The surface that this nanobody came to cover, on a GLPGLI family protein from Chryseobacterium, was formed by several β-strands and their adjoining loops. It presented aromatic and aliphatic side chains interspersed with polar and acidic ones. All structures and binding outcomes described here were predicted computationally, and none was measured.

The target sequence was: MKNFTLIPVLILNSFLYSQQKIEIRIKRIIEFEKSYVFKFKNLKTRKVDYFFSYKKDTCDSGAKICKGKKYVIVMSEFTIPHQNDGNTYLMQIDDFTLPSDYKLYYSDNVKGLYVCK

The starting nanobody sequence was: EVQLVESGGGVVQPGGSLRLSCAASGFTFSEYAMHWVRQAPGKGPEWVSSINGNTGSTLYADSVKGRFTISRDNSKNTLYLQMNSLRPEDTALYYCARTGRNISVNGVSVRFIMYSSQGTLVTVSS

Folding the sequences together gives this model.
Amino acid sequence: MKNFTLIPVLILNSFLYSQQKIEIRIKRIIEFEKSYVFKFKNLKTRKVDYFFSYKKDTCDSGAKICKGKKYVIVMSEFTIPHQNDGNTYLMQIDDFTLPSDYKLYYSDNVKGLYVCK
Amino acid sequence: EVQLVESGGGVVQPGGSLRLSCAASGFTFSEYAMHWVRQAPGKGPEWVSSINGNTGSTLYADSVKGRFTISRDNSKNTLYLQMNSLRPEDTALYYCARTGRNISVNGVSVRFIMYSSQGTLVTVSS
């Protein structure tokens, strides 16, 4: 990466809502330099959103994430830190810019292309 | 205080060109990646282009590749967007933006692109 900007790393938990157990179907898997980005449909709400994983992270055992398959994943929605300063923010992961109508989720037990046990 | 002031918007016919400028102050301009973001009527904000502060490397949304050119002049603390072959769908309020917060999530950087509410209006119509 050739990004020169150095910004202090913030504690991850200050950006996450409480964990949710979400039943999903994978619509798309997008590969970037350091991450996989997964487009998914929430099977209860019908909403389409995104989560990501670190490519080099691995699990000893787990279920491989494939397009079209269903999973139950415990994950948290990212907060957008914009309400106190009058500014608007967009999120980027690697070279992926999250579209403005979508939410970003994170799960501790999704690593690479796997839902870990 | 970080200030980003956009200018150069206007009304232009399809196929025309415009050059947007953004004057930056309140931070060390050369140390930050800079971005253009646009918001069309009735739509959410859309990332357009980015330029690295140190290397000058650029990125473009697919919708503008080959038509728009982002550039910067670090000696003048100024960001530019040259927009050529403009189309009606490029009509939007255009914002200058700076990289804001950066967090690491299990080795993956999550970045926030920060912009103010001012912007400069580009209208492409016949």

Residues were numbered sequentially along each chain, without an antibody numbering scheme. Each step was made on, and compared with, the best design so far, termed the baseline. The starting design served as the first baseline and could not be placed reliably on the target.

The first step, N52Q/T55V/I113E, was predicted to be deleterious. It lengthened an amide side chain, exchanged a hydroxyl for a methyl group and put a charge in place of a hydrophobic residue. Neither design had a dependable binding mode, so no contact explained the result, and no single replacement could be blamed.

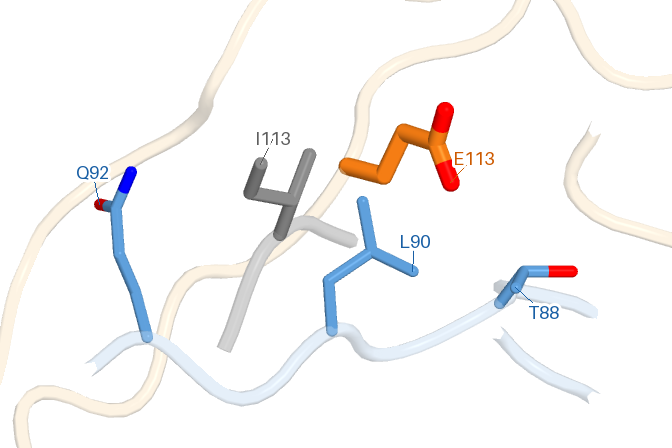
The I113E replacement with target Thr88, Leu90 and Gln92, showing the old side chain in gray, the new one in orange and target residues in blue. Throughout, dashed lines are the polar contacts of just the one model drawn; the text counts only contacts that most of the models share.

V110G, again made on the starting design, was predicted to be deleterious. Glycine removed a branched hydrophobic side chain and presumably loosened the binder's long third loop, but with both placements uncertain, the cause remained unresolved.

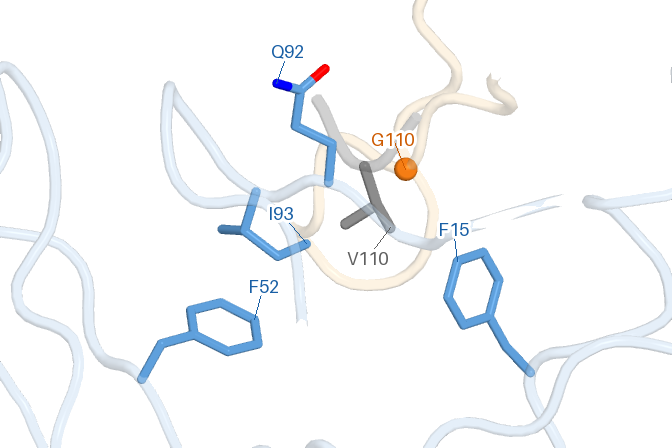
V110G with target Phe15, Phe52, Gln92 and Ile93.

For V105W, the predicted effect was deleterious. A compact valine gave way to a bulky indole in the same loop. The binder still lacked a well-defined position, which left no trustworthy contacts to compare.

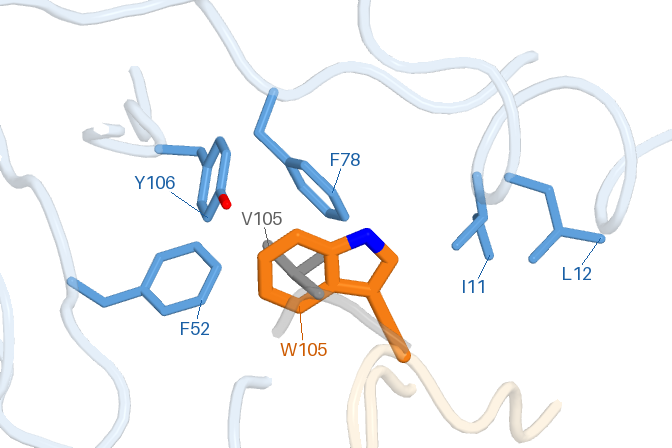
V105W with target Ile11, Leu12, Phe52, Phe78 and Tyr106.

The next replacement, R111P, was predicted to be deleterious as well. Proline removed both a positive charge and a backbone hydrogen-bond donor. The uncertain models could not show whether either mattered, and the starting design remained the baseline.

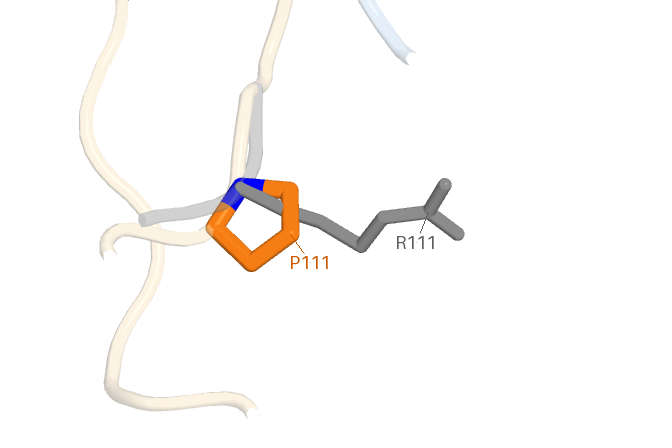
R111P, with the old binder laid onto the new pose and no target residue near enough to draw.

Y115L was predicted to be beneficial and became the baseline. The binder now adopted a credible pose, in which its Leu115 formed a main-chain hydrogen bond with the backbone of target Thr88 and rested against target Leu90. Tyrosine could in principle have made the same backbone bond, so the advantage probably lay in a smaller aliphatic side chain that fitted beside Leu90 and let the two chains approach.

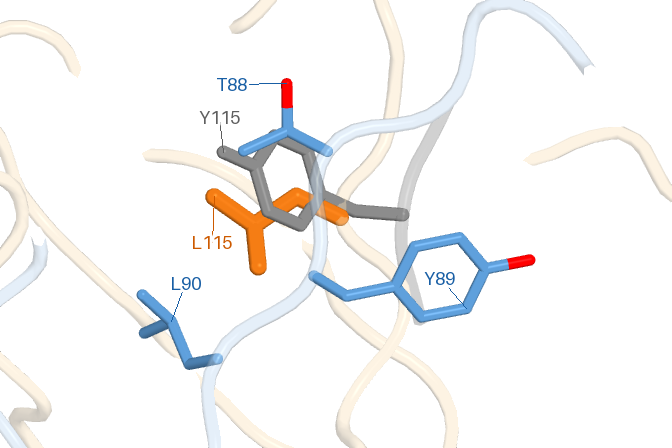
Y115L with target Thr88, Tyr89 and Leu90.

The combination N52D/G100N/F112I was predicted to be beneficial, and all three replacements were carried forward. Binder Asn52 had only grazed the target's N-terminus, and Asp52 made no persistent contact. Binder Gly100 had brushed target Ile7, whereas Asn100 lay against target Tyr89. Binder Phe112 had contacted target Phe15, Ile80, Pro81 and Met91, while Ile112 sat among Phe78, Ile80 and Tyr89, a largely nonpolar setting suited to its branched side chain.

Elsewhere, binder Arg101 and Ile103 left target Phe15, and binder Val105 left target Leu12. Binder Asn106 gained a hydrogen bond to target Asp108, and binder Val108 and Val110 settled against target Ile93 and Met91, respectively. The loop had thus traded the target's N-terminal segment for closer engagement with its strands and loops, although no one replacement could be credited.

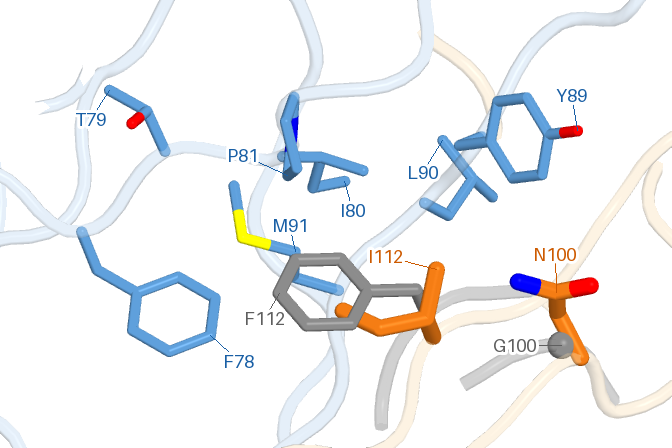
F112I and G100N with target residues including Phe78, Ile80, Pro81, Tyr89 and Met91.

N106V/V108P/I113D was predicted to be strongly deleterious, and the variant had no reliable pose. In the baseline, binder Asn106 hydrogen-bonded to target Asp108 and the backbone of Ser107, which a valine side chain could not do. Binder Val108 nestled among target Ser35, Phe52, Tyr54 and Ile93. Binder Ile113 paired its backbone with that of target Leu90 and lay against Leu90 and Gln92, where aspartate would have brought charge to a partly nonpolar surface. Any of these changes could have contributed.

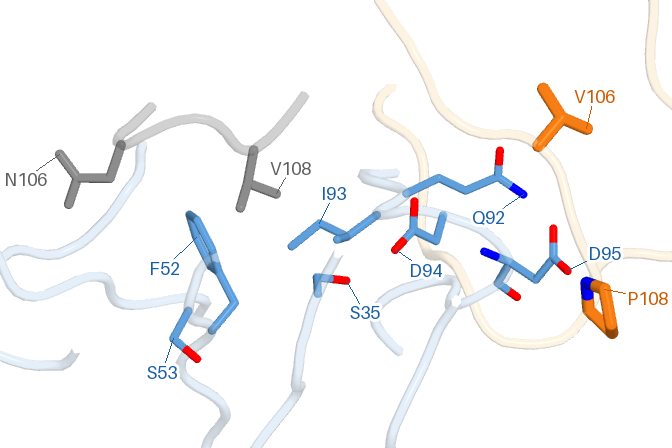
V108P and N106V, laid onto the earlier design's pose, with target residues including Ser35, Phe52 and Ile93.

The prediction for S109M was neutral, and the baseline was kept. Binder Ser109 had made only glancing contact with target Gln92 and Ile93, while the longer methionine reached target Val9. This added hydrophobic contact with the N-terminal segment brought no evident advantage.

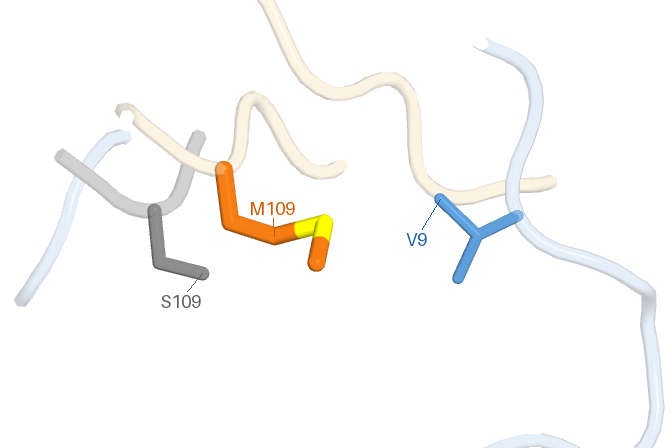
S109M with target Val9.

V108P alone was predicted to be strongly deleterious. Where binder Val108 had fitted against target Ser35, Phe52, Tyr54 and Ile93, the proline variant could no longer be positioned with confidence. The two residues were similar in size and both nonpolar, which suggested that valine's branched shape or its less constrained backbone was needed. This replacement was sufficient for a loss like that of the earlier triple, although it did not show the other two to be harmless.

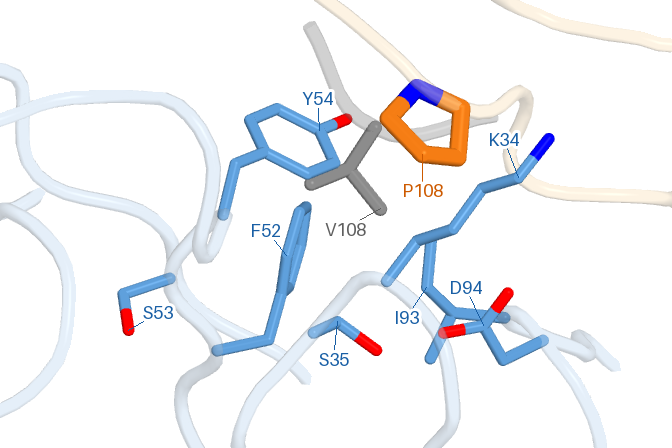
V108P with target residues including Ser35, Phe52, Tyr54 and Ile93.

V105W, repeated on the current baseline, was predicted to be deleterious. Tryptophan contacted the same target aromatics as valine, namely Phe52, Phe78 and Tyr106. However, binder Asn106 lost its hydrogen bond to target Asp108, and binder Val108 lost contact with target Ile93. The larger ring appeared to displace its neighbours in the loop without finding new partners.

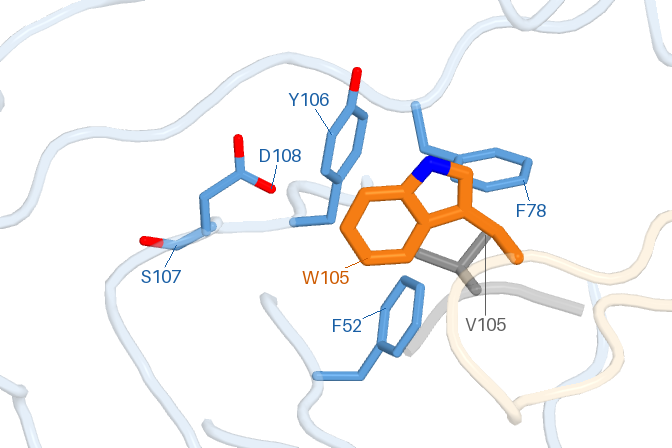
V105W with target Phe52, Phe78, Tyr106, Ser107 and Asp108.

S104M was predicted to be strongly beneficial and was adopted into the baseline. Neither serine nor methionine at this position made sustained contact with the target, so direct contacts did not explain the gain. The changes appeared elsewhere: binder Pro45 gained a backbone hydrogen bond to target Ser100, binder Trp47 met target Thr97, and binder Ser50 hydrogen-bonded to target Gln92. Contacts of binder Pro45 with target Leu90 and binder Asn100 with target Tyr89 were lost. Methionine may have altered how the loop sat against the nanobody's body, allowing the framework to engage more fully.

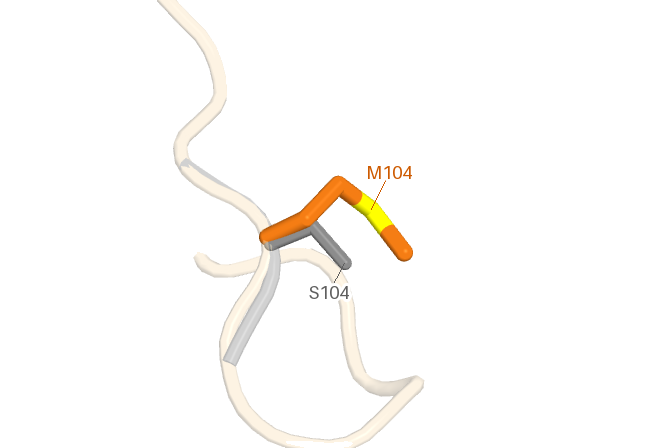
S104M, with no target residue close enough to be drawn.

At the adjacent position, I103M was predicted to be neutral and was not retained. Binder Ile103 had touched target Phe78, and methionine kept that contact while extending to Pro81. Meanwhile, binder Val108 parted from target Ile93 and binder Leu115 from target Leu90, so the gain and losses may have cancelled.

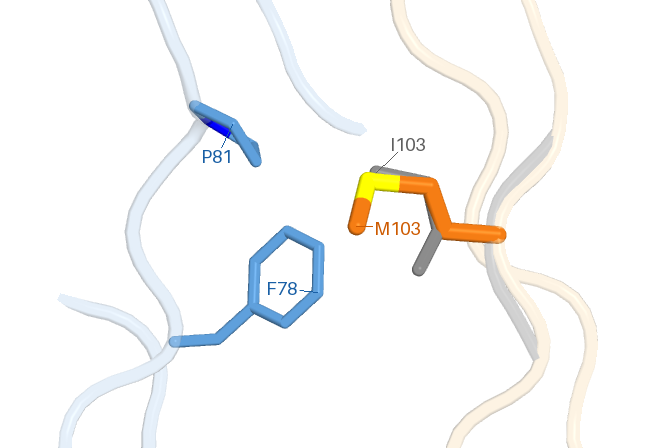
I103M with target Phe78 and Pro81.

A strongly deleterious effect was predicted for R111G/I112Y/I113D, which left no dependable binding mode. In the baseline, binder Arg111 and Ile113 formed backbone hydrogen bonds with target Gln92 and Leu90, in the manner of paired β-strands. Between them, binder Ile112 faced target Phe78, Ile80 and Tyr89. Glycine and aspartate, both poor strand formers, may have undermined this pairing while tyrosine added bulk, but their effects could not be separated.

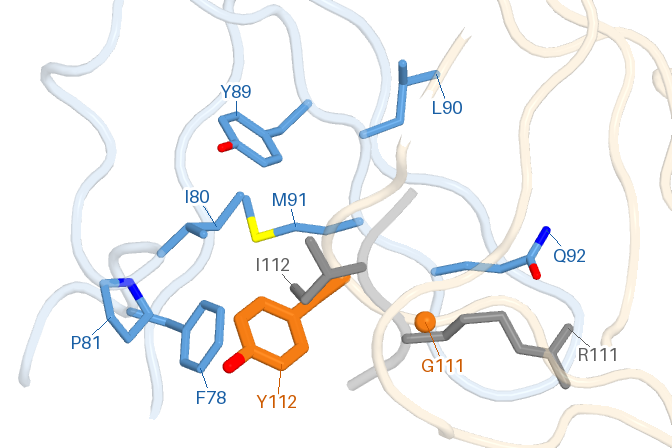
I112Y and R111G, laid onto the earlier design's pose, with target residues including Phe78, Ile80, Tyr89 and Gln92.

The single replacement R111D was predicted to be strongly deleterious. Aspartate preserved the backbone pairing and packing with target Gln92 but lost the additional hydrogen bond that arginine had made to it. Binder Val37, Pro45 and Trp47 also lost their respective interactions with target Leu90, Ser100 and Thr97, while binder Asn100 returned to target Tyr89. Backbone pairing was apparently not enough. Arginine's reach probably mattered, and reversing the charge may have been unfavourable on a surface bearing several aspartates.

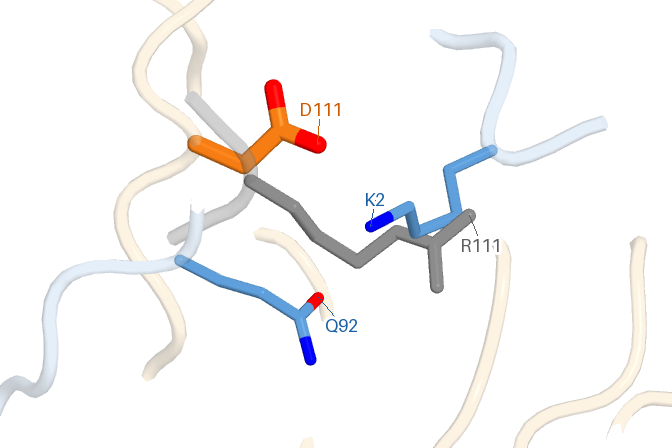
R111D with target Lys2 and Gln92.

R111G/I113L/L115Y was predicted to be strongly deleterious, with no reliable placement of the binder. All three original residues had paired with the target backbone, at Gln92, Leu90 and Thr88, and had packed along that same stretch. The step removed the arginine side chain, exchanged a β-branched residue for its isomer and reversed the earlier beneficial Y115L. The conservative I113L could not be judged separately in this company.

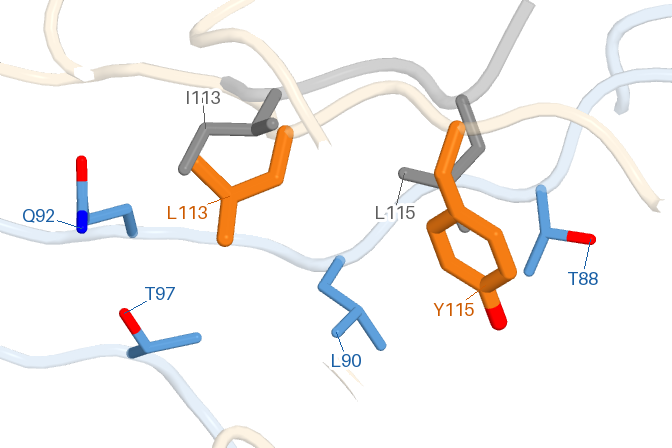
I113L and L115Y with target Thr88, Leu90, Gln92 and Thr97.

Taken alone, I112Y was predicted to be strongly deleterious, and the pose shifted. Tyrosine kept contact with target Ile80 but exchanged Phe78 and Tyr89 for Met91, partly resembling the original binder Phe112. The hydrogen bonds from binder Pro45 and Ser50 to target Ser100 and Gln92 disappeared, as did the contact of binder Leu59 with target Asp95. Binder Pro45 and Asn100 returned to target Leu90 and Tyr89. An aromatic ring here seemed to fit less well than isoleucine, with consequences that extended to the framework.

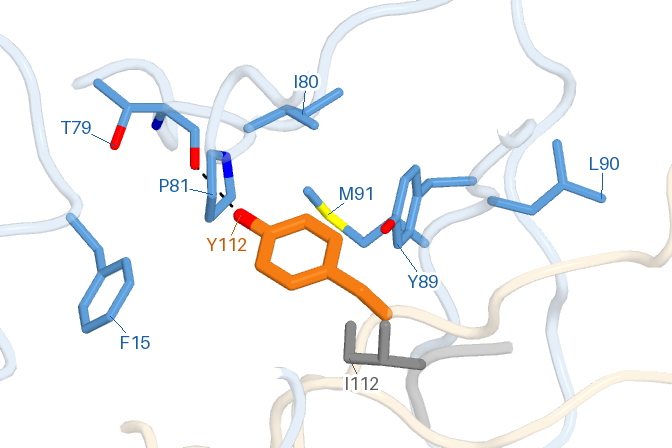
I112Y with target residues including Ile80, Pro81, Tyr89 and Met91.

G107S was predicted to be strongly deleterious. Binder Gly107 had scarcely reached target Tyr54, whereas serine packed against it. Yet binder Ser50 lost its hydrogen bond to target Gln92, and binder Arg101 lost its bond to the backbone of target Pro81. Glycine may have allowed a turn geometry or close approach that even a small side chain disturbed.

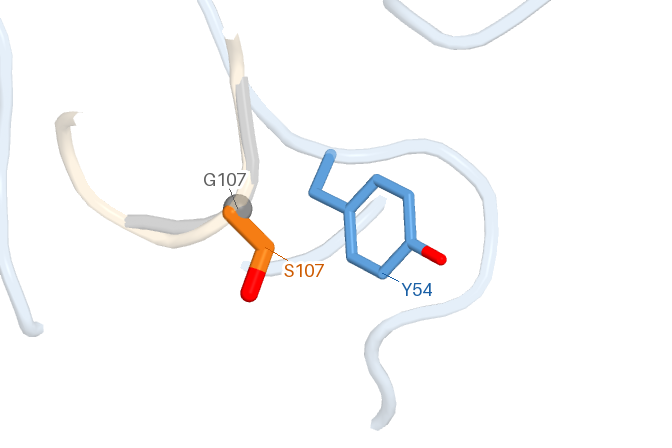
G107S with target Tyr54.

The best design overall was therefore the baseline established by S104M, carrying N52D/G100N/S104M/F112I/Y115L. It had a confidently modelled interface and was predicted to bind far better than the starting design.

Its sequence was: EVQLVESGGGVVQPGGSLRLSCAASGFTFSEYAMHWVRQAPGKGPEWVSSIDGNTGSTLYADSVKGRFTISRDNSKNTLYLQMNSLRPEDTALYYCARTNRNIMVNGVSVRIIMLSSQGTLVTVSS

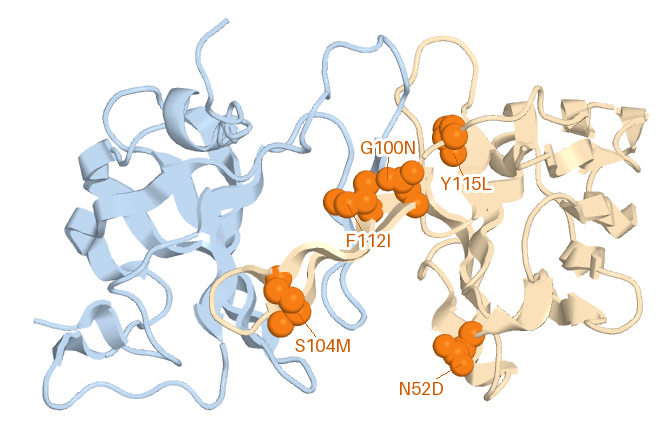
The final complex, with the target in pale blue, the binder in pale orange and side chains that differ from the start as orange spheres.

Taken together, the predictions favoured a binder whose long loop paired as a strand with target Thr88, Leu90 and Gln92. Along that strand they favoured leucine over tyrosine at binder position 115 and a long, hydrogen-bonding arginine at 111, with Ile113 between them, although Ile113 was never replaced alone. Compact aliphatic side chains at binder positions 105, 108, 110 and 112 met the hydrophobic surface around target Phe52, Phe78, Ile80 and Ile93. Hydrogen bonds from binder Arg101 and Asn106, and contacts from Pro45, Trp47 and Ser50, extended the interface. Glycine was preferred at 107 and methionine at 104, both apparently for indirect reasons.

The predictions disfavoured large aromatics at binder positions 105, 112 and 115, proline at 108, aspartate at 111 and serine at 107. Acidic residues at 113 were suspect but occurred only in combinations. Extra contacts from methionine at 103 or 109 offered no predicted benefit, and the favoured side chains were those that kept the strand pairing, hydrophobic packing and framework contacts in place together.